Biochemist: The target is a YgjP-like metallopeptidase domain-containing protein from an Acidobacteriota bacterium: MQLPLVFDENPNQNPNENPCSNENQHAERRTLNAEPTHVLFVRHPRARRYILRVGDDGTVRVTVPRWGSKREARDFANGQRAWIERHLARLVVDRARRPPQLSRDDIAAGMARAKRELPPRLRELAALNGLAVARVSIRNQRWRWGSCNRGGHICLNWQLVAMPEWVRDYVLIHELMHLKRMDHSPRFWKLVAAACPAYREARAWLRAARSS

The starting antibody Fv, numbered sequentially along each chain, is: VH: DVQLQESGPSLVKPSQTLSLTCSVTGDSIIGHNWSWIRKFPGNRLEYMGYVGINGIIIYNPSLKSRISITRDTSKNQYYLDLNSVTTEDTATYYCANAPPEYWGQGTLVTVSA VL: DIVLTQSPATLSVTPGNSVSLSCRASQSIGDILHWYQQKSHESPRLLIKYAKKLESGIPSRFRGRGRGTRFRLSINSVETEDFGMYFCQQDLQTTLTFGGGTKLEIK

This is the structural model for those sequences.
Amino acid sequence: MQLPLVFDENPNQNPNENPCSNENQHAERRTLNAEPTHVLFVRHPRARRYILRVGDDGTVRVTVPRWGSKREARDFANGQRAWIERHLARLVVDRARRPPQLSRDDIAAGMARAKRELPPRLRELAALNGLAVARVSIRNQRWRWGSCNRGGHICLNWQLVAMPEWVRDYVLIHELMHLKRMDHSPRFWKLVAAACPAYREARAWLRAARSS
Amino acid sequence: DVQLQESGPSLVKPSQTLSLTCSVTGDSIIGHNWSWIRKFPGNRLEYMGYVGINGIIIYNPSLKSRISITRDTSKNQYYLDLNSVTTEDTATYYCANAPPEYWGQGTLVTVSA
Amino acid sequence: DIVLTQSPATLSVTPGNSVSLSCRASQSIGDILHWYQQKSHESPRLLIKYAKKLESGIPSRFRGRGRGTRFRLSINSVETEDFGMYFCQQDLQTTLTFGGGTKLEIK
Repeated sequence: MQLPLVFDENPNQNPNENPCSNENQHAERRTLNAEPTHVLFVRHPRARRYILRVGDDGTVRVTVPRWGSKREARDFANGQRAWIERHLARLVVDRARRPPQLSRDDIAAGMARAKRELPPRLRELAALNGLAVARVSIRNQRWRWGSCNRGGHICLNWQLVAMPEWVRDYVLIHELMHLKRMDHSPRFWKLVAAACPAYREARAWLRAARSS
Repeated sequence: DVQLQESGPSLVKPSQTLSLTCSVTGDSIIGHNWSWIRKFPGNRLEYMGYVGINGIIIYNPSLKSRISITRDTSKNQYYLDLNSVTTEDTATYYCANAPPEYWGQGTLVTVSA
Repeated sequence: DIVLTQSPATLSVTPGNSVSLSCRASQSIGDILHWYQQKSHESPRLLIKYAKKLESGIPSRFRGRGRGTRFRLSINSVETEDFGMYFCQQDLQTTLTFGGGTKLEIK
């Protein structure tokens, strides 16, 4: 599983994707026989054209307009067979490329290591920069490596222990600089650069690790 | 206190799969990041791949079509599979933590007909 | 990929003398460079991290320096146990690379 590479307190690269709607609930439905792919035909009173969709679960659906016919809907779906087959094949390939989920034991061991190693390193780096950390917590976060609130509570993702020390230190320093500035202005980055001259390279490393 | 030991065949025929095991003692493999490195005749070192504690796998791009790194936590082992080997894959293979600070003893694998 | 070029390929020295080994990177890597020693019939051993940070248990006669593209490893008063191969390594990118090595041998 590759982690998102968001460090600048903008974690929602895909904010609140539209909830998957159950588009099967709008109109009376017909299932046509003899299709090589299981295609659902759904008449929609407001549809003005035939619309083909392939859902993330592999469901193939054709919206039939009010004026449409069963024959035309079937012909439309058959004319789109290559497109349907290509999209279904893409879903199979995408599913096969997903990294395996971490086991509970993996997470527990990583959390334990992170709780042992990250808070002392964070406080060491804080002292080197004339800062004091009020509270640090280790979390299993999906979309960010760390965070800092206005009260000086720093949260760190346990997965930082999977990085080279210089990359991990960049993330720690980034959150420490939020004790001085809560924005990501040029003045904030000047603070980060002074404390971590290789910060641009660390950000690039994290982007590259996500792409592998 | 943590010790790594490579094991597997010392001779592999061209076109076959080279399969090696790294056995870890003194600590659990779950709590560490792991890698494979090889040393060719002529002393050139090549970093082959990395498996992180968080499950991320990073392969050397030159090998990514042929390499697989897996682990078995119940046996405290992790593995290297390198498919479709040629004589150019003859090398001493090392397992190590990642980044590599502690290395196994290494095992020489010769690829020859 | 970042190429690390080590020179000389072989360095002959009489014990007691001092030596310096060179590593050049094809692009700036800051201080993200590490040094390893490999003696005959042994596994590589990490000596120095981040260009100049000596690892625990490594004798103080070893010293690293450099930044950017040019790095050196110095050994003051070489001892007989120091002969072997020396490699530099960078991990600025997710694909780690090693230098070609310098063989330190008795003169």

How does it sit?

Structural biologist: All structures and binding changes here are computed predictions, not observations. Heavy-chain CDR-H1 meets the target helix bearing D105 and R113, while CDR-H2 covers target W158 to A162. The light-chain loops surround target W166 and reach W205 to A209.

Biochemist: Light-chain Y50, in CDR-L2, rests against target W166. Before I order Y50L, does it hurt binding?

Structural biologist: Yes, predicted binding suffers. The variant cannot be placed reliably, so its contacts offer no explanation.

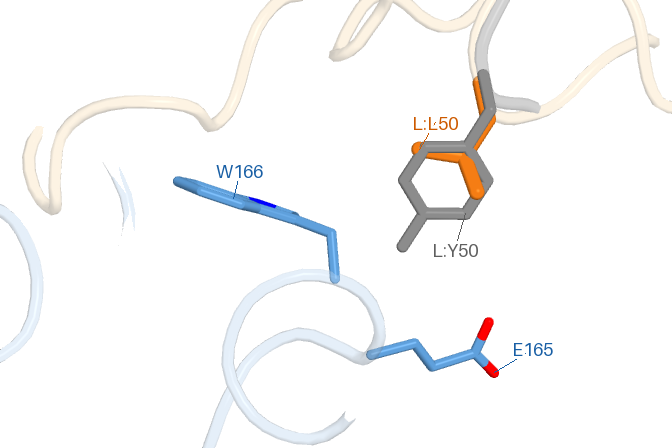
Light-chain Y50L, overlaid on the earlier pose, is shown with the old side chain gray, the new orange, and target E165 and W166 blue. These views use one predicted model apiece and draw its polar contacts as dashes; the text counts only contacts that most of the models share.

Biochemist: Heavy-chain I58, in CDR-H2, touches target A209. Is I58N better, worse or the same?

Structural biologist: Worse, by prediction. Asparagine makes no lasting contact, and hydrogen bonds elsewhere rearrange. A polar amide probably suits alanine's methyl group poorly.

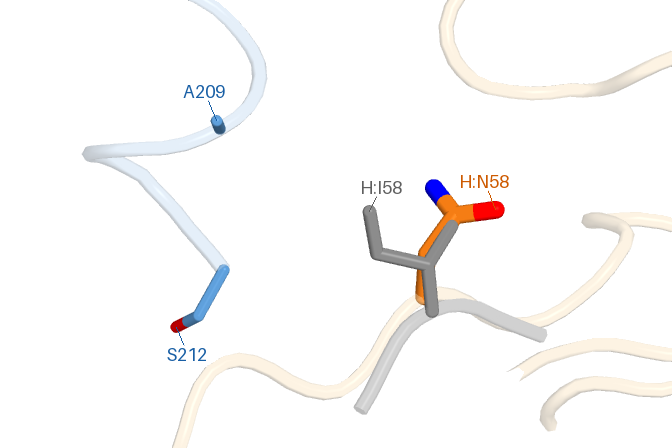
Heavy-chain I58N is shown with target A209 and S212.

Biochemist: Heavy-chain G52, in CDR-H2, has no stable target contact. Is G52L affinity-enhancing, affinity-reducing or neutral?

Structural biologist: Strongly enhancing in the model, and it becomes the working design. Leucine meets target A162, probably filling empty space. Heavy-chain N33 moves its hydrogen bond from the backbone of target V161 to that of A162, which heavy-chain Y50 releases.

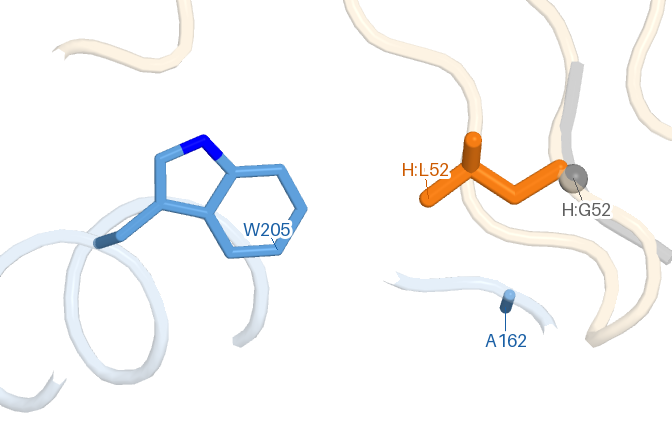
Heavy-chain G52L is shown with target A162 and W205.

Biochemist: Back to heavy-chain I58, against target A209. Does I58F hurt?

Structural biologist: No, it's predicted to be essentially neutral, so isoleucine stays. The ring reaches target W205, A209 and S212, but the wider contact brings no gain.

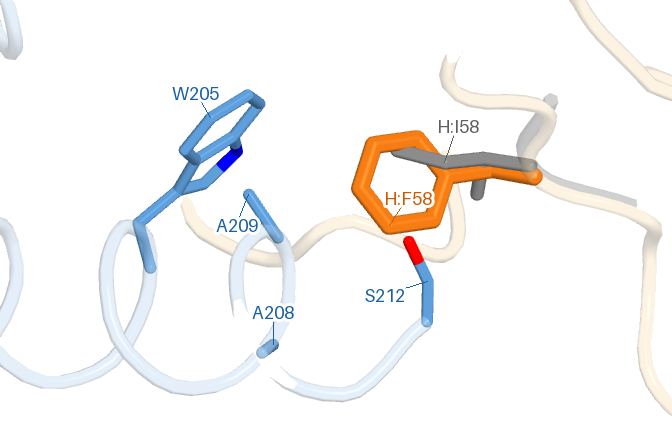
Heavy-chain I58F appears beside target W205, A209 and S212.

Biochemist: In CDR-H1, the backbone of heavy-chain G31 hydrogen-bonds to target R113. How does G31N compare with the working design?

Structural biologist: It's computed to be worse. That bond survives, but the antibody shifts, separating heavy-chain L52 from target A162 and breaking the salt bridge between heavy-chain R71 and target D106. There may be little room for a side chain.

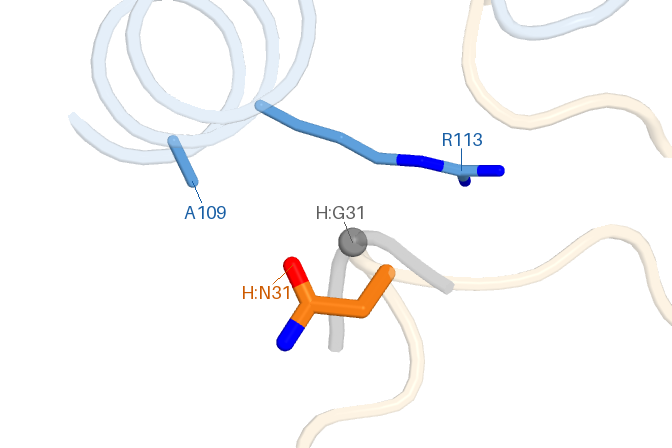
Heavy-chain G31N is shown with target A109 and R113.

Biochemist: Light-chain T94, in CDR-L3, lies against target W205, A208 and A209. How would you classify T94M?

Structural biologist: As reducing predicted affinity. Methionine keeps those partners, but heavy-chain I58 loses target A209, perhaps crowded out by the longer side chain.

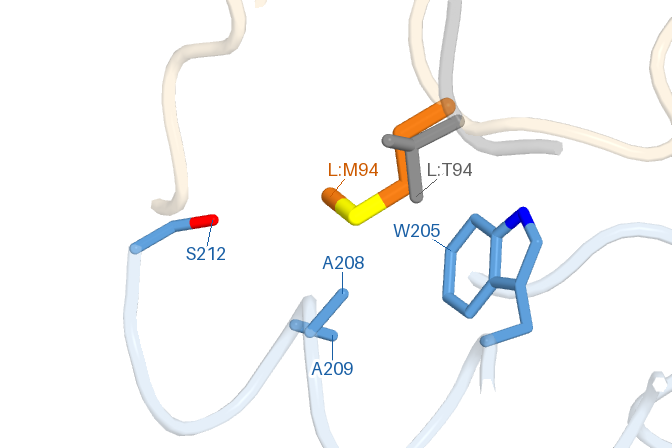
Light-chain T94M appears beside target W205, A208 and A209.

Biochemist: Heavy-chain I56, in CDR-H2, only grazes target A209. Would I lose binding by ordering I56T?

Structural biologist: Yes, binding is expected to suffer. Threonine brushes the same residue, so the contacts don't explain the loss.

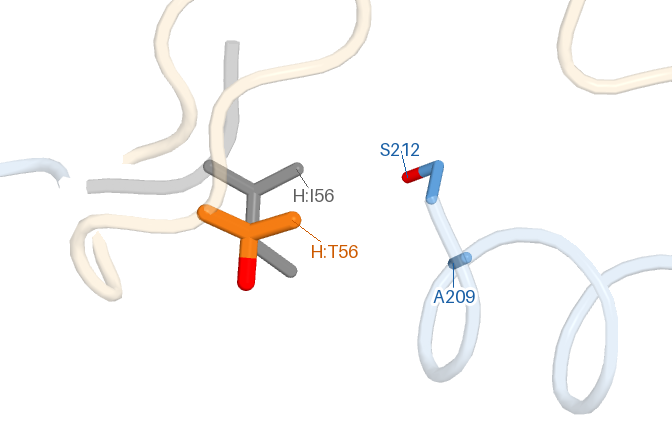
Heavy-chain I56T is shown with target A209 and S212.

Biochemist: Heavy-chain I53, in CDR-H2, nestles among target W158, V161 and A162. Is I53Y better, worse or the same?

Structural biologist: Far worse in the prediction. The pose changes, and tyrosine meets target W145, Q159, A162 and M163, leaving W158 and V161. The ring seems too large for the original hydrophobic niche.

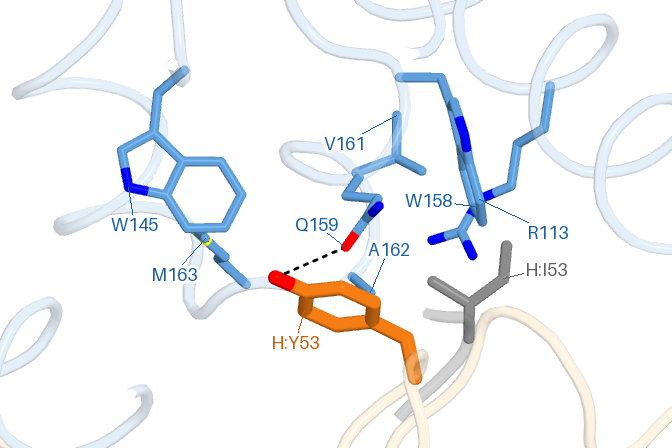
Heavy-chain I53Y appears with target residues including W145, W158, V161 and A162.

Biochemist: Light-chain I32, in CDR-L1, leans on target W166. Which class does I32W fall into?

Structural biologist: Sharply affinity-reducing, as modelled. Tryptophan may be too bulky there, but with no trustworthy pose that is a guess.

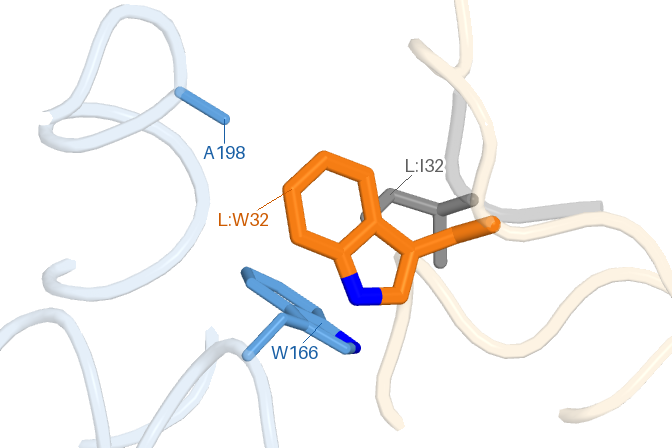
Light-chain I32W is shown with target W166 and A198.

Biochemist: Heavy-chain G55, in CDR-H2, just skims target L102. Does G55F do any harm?

Structural biologist: Yes, predicted binding weakens. The ring settles against target P99 and L102, but heavy-chain N54 loses target A162. The loop may need glycine's backbone freedom.

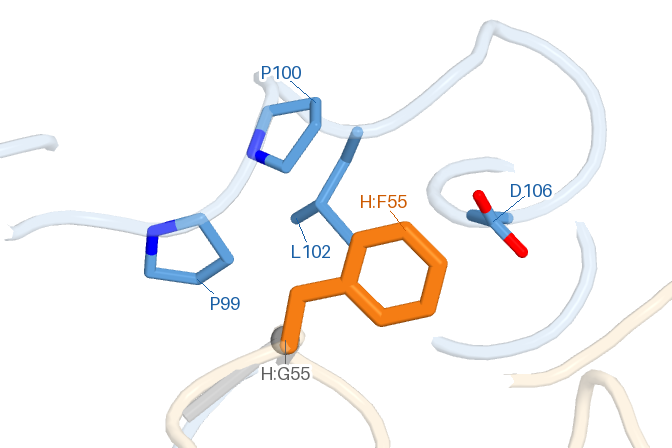
Heavy-chain G55F appears beside target P99, P100, L102 and D106.

Biochemist: Next door, heavy-chain N54 contacts target W158, Q159 and A162, hydrogen-bonding to Q159. How does N54F compare?

Structural biologist: It's predicted to be much worse. Phenylalanine keeps those neighbours and adds target L102, but cannot form the hydrogen bond. Extra hydrophobic contact apparently cannot replace a well-placed amide.

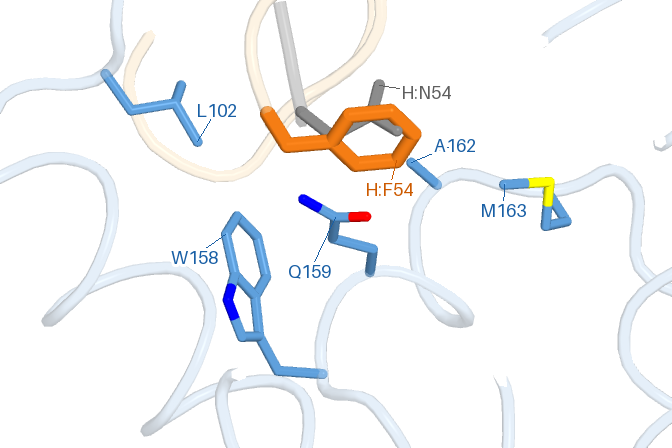
Heavy-chain N54F is shown with target L102, W158, Q159 and A162.

Biochemist: Light-chain L96, in CDR-L3, makes no consistent target contact. Is L96P enhancing, reducing or neutral?

Structural biologist: It enhances predicted affinity, and this swap joins heavy-chain G52L in the working design. Proline doesn't engage the target either, so contacts don't explain the gain. Its ring restricts the backbone and might steady the loop.

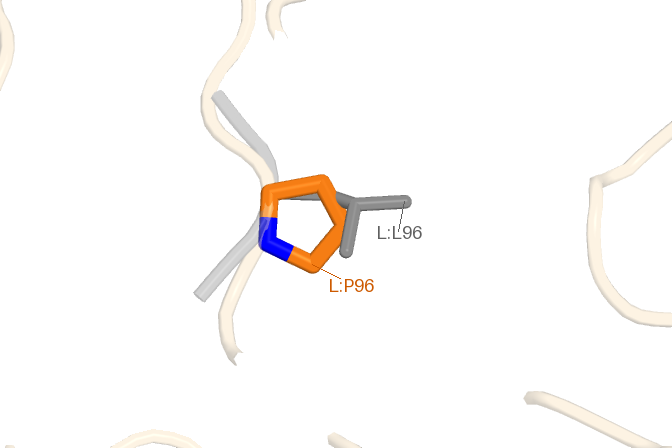
Light-chain L96P is shown with no target residue near enough to draw.

Biochemist: Heavy-chain I58 now touches target W205 as well as A209. Does I58F hurt in this round?

Structural biologist: Yes, here computed binding suffers. Phenylalanine keeps both partners, but light-chain T94 loses target A208 and A209. The two side chains may compete for space in this background.

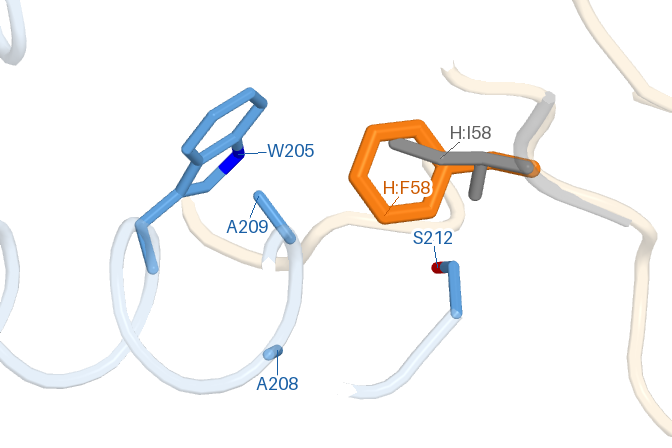
Heavy-chain I58F appears beside target W205, A208, A209 and S212.

Biochemist: Heavy-chain L52 sits against target A162. Is L52S better, worse or the same?

Structural biologist: Far worse, the model says. Serine scarcely reaches that alanine, and the pose moves. Heavy-chain I53 loses target V161, while heavy-chain E101 nears target E165, both negatively charged. As with glycine, a small residue seems to leave this spot underfilled.

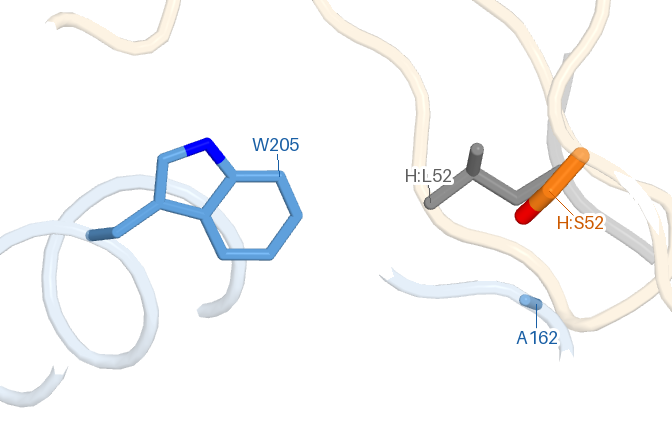
Heavy-chain L52S is shown with target A162 and W205.

Biochemist: Heavy-chain G31 still has its backbone bond to target R113. How do you classify G31R?

Structural biologist: As greatly reducing predicted affinity. The bond persists, but the pose shifts and the arginine lies near target R116. Charge repulsion probably adds to the crowding suspected with asparagine.

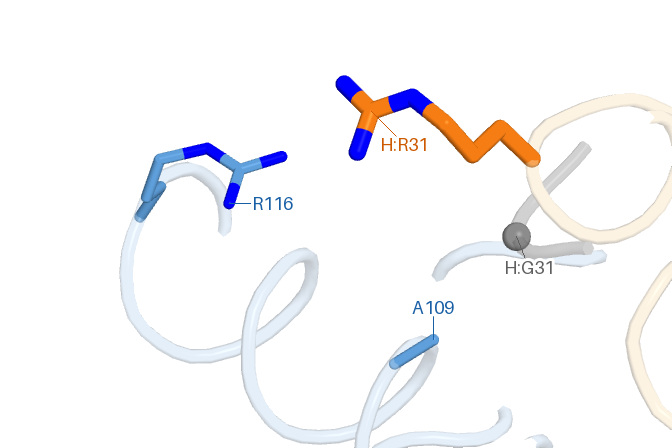
Heavy-chain G31R appears beside target A109 and R116.

Biochemist: Heavy-chain I53 remains among target W158, V161 and A162. Before I order I53L, does it hurt?

Structural biologist: No, it's predicted to help, and it enters the working design. Leucine keeps the same partners, although heavy-chain L52 loses target A162. Its different branching may improve the fit without tyrosine's bulk.

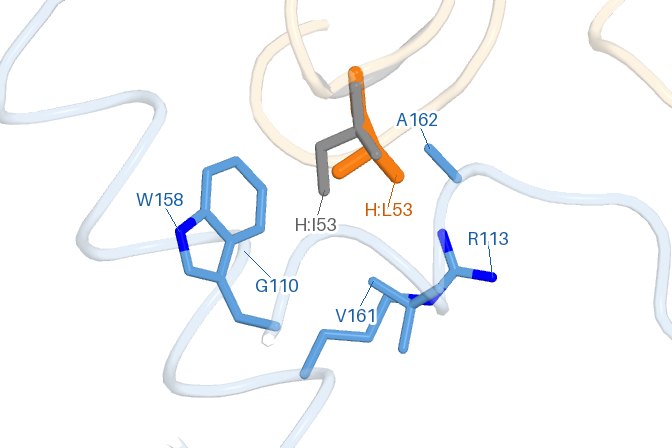
Heavy-chain I53L is shown with target W158, V161 and A162.

Biochemist: Light-chain Y50 still rests against target W166. How does Y50P compare with the working design?

Structural biologist: About the same in prediction, so tyrosine stays. Proline has no lasting contact, the pose shifts, and light-chain K49 loses its salt bridge to target E165. The contacts don't explain why proline is tolerated when leucine, in the starting design, is not.

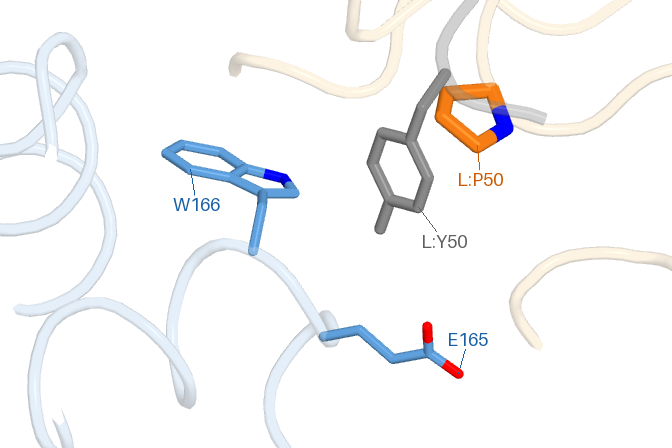
Light-chain Y50P appears beside target E165 and W166.

Biochemist: Which design comes out best overall?

Structural biologist: Heavy-chain G52L+I53L with light-chain L96P. Its interface is confidently modelled, and it is predicted to bind far better than the start: VH: DVQLQESGPSLVKPSQTLSLTCSVTGDSIIGHNWSWIRKFPGNRLEYMGYVLLNGIIIYNPSLKSRISITRDTSKNQYYLDLNSVTTEDTATYYCANAPPEYWGQGTLVTVSA VL: DIVLTQSPATLSVTPGNSVSLSCRASQSIGDILHWYQQKSHESPRLLIKYAKKLESGIPSRFRGRGRGTRFRLSINSVETEDFGMYFCQQDLQTTPTFGGGTKLEIK

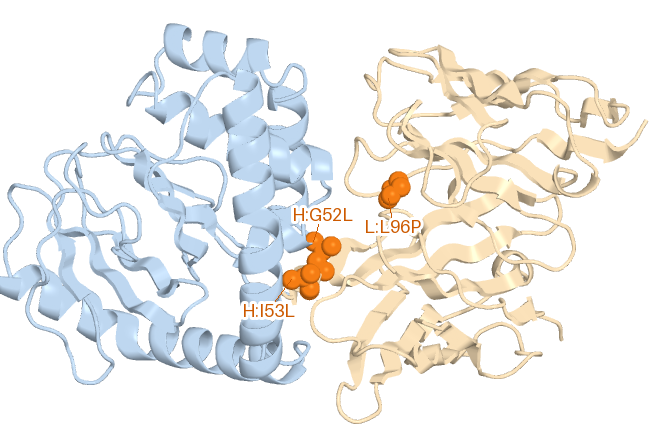
The final complex is shown with the target pale blue, the binder pale orange, and heavy-chain G52L+I53L and light-chain L96P as orange spheres.

Biochemist: So what does this target want from a binder?

Structural biologist: Around target W158 to A162, the predictions favor leucines at heavy-chain 52 and 53, with heavy-chain N54 hydrogen-bonding to target Q159. They favor keeping glycine at heavy-chain 31 and 55, and the best design retains salt bridges to target D106 and E165. Light-chain I32 suits target W166, while heavy-chain I58 and light-chain T94 share target W205 and A209. Proline is preferred at light-chain 96, presumably for loop shape.

They disfavor aromatic replacements at heavy-chain 53 to 55 and light-chain 32, positive charge near target R116, and small polar residues at heavy-chain 52, 56 and 58. A close fit appears to matter more here than touching more of the target.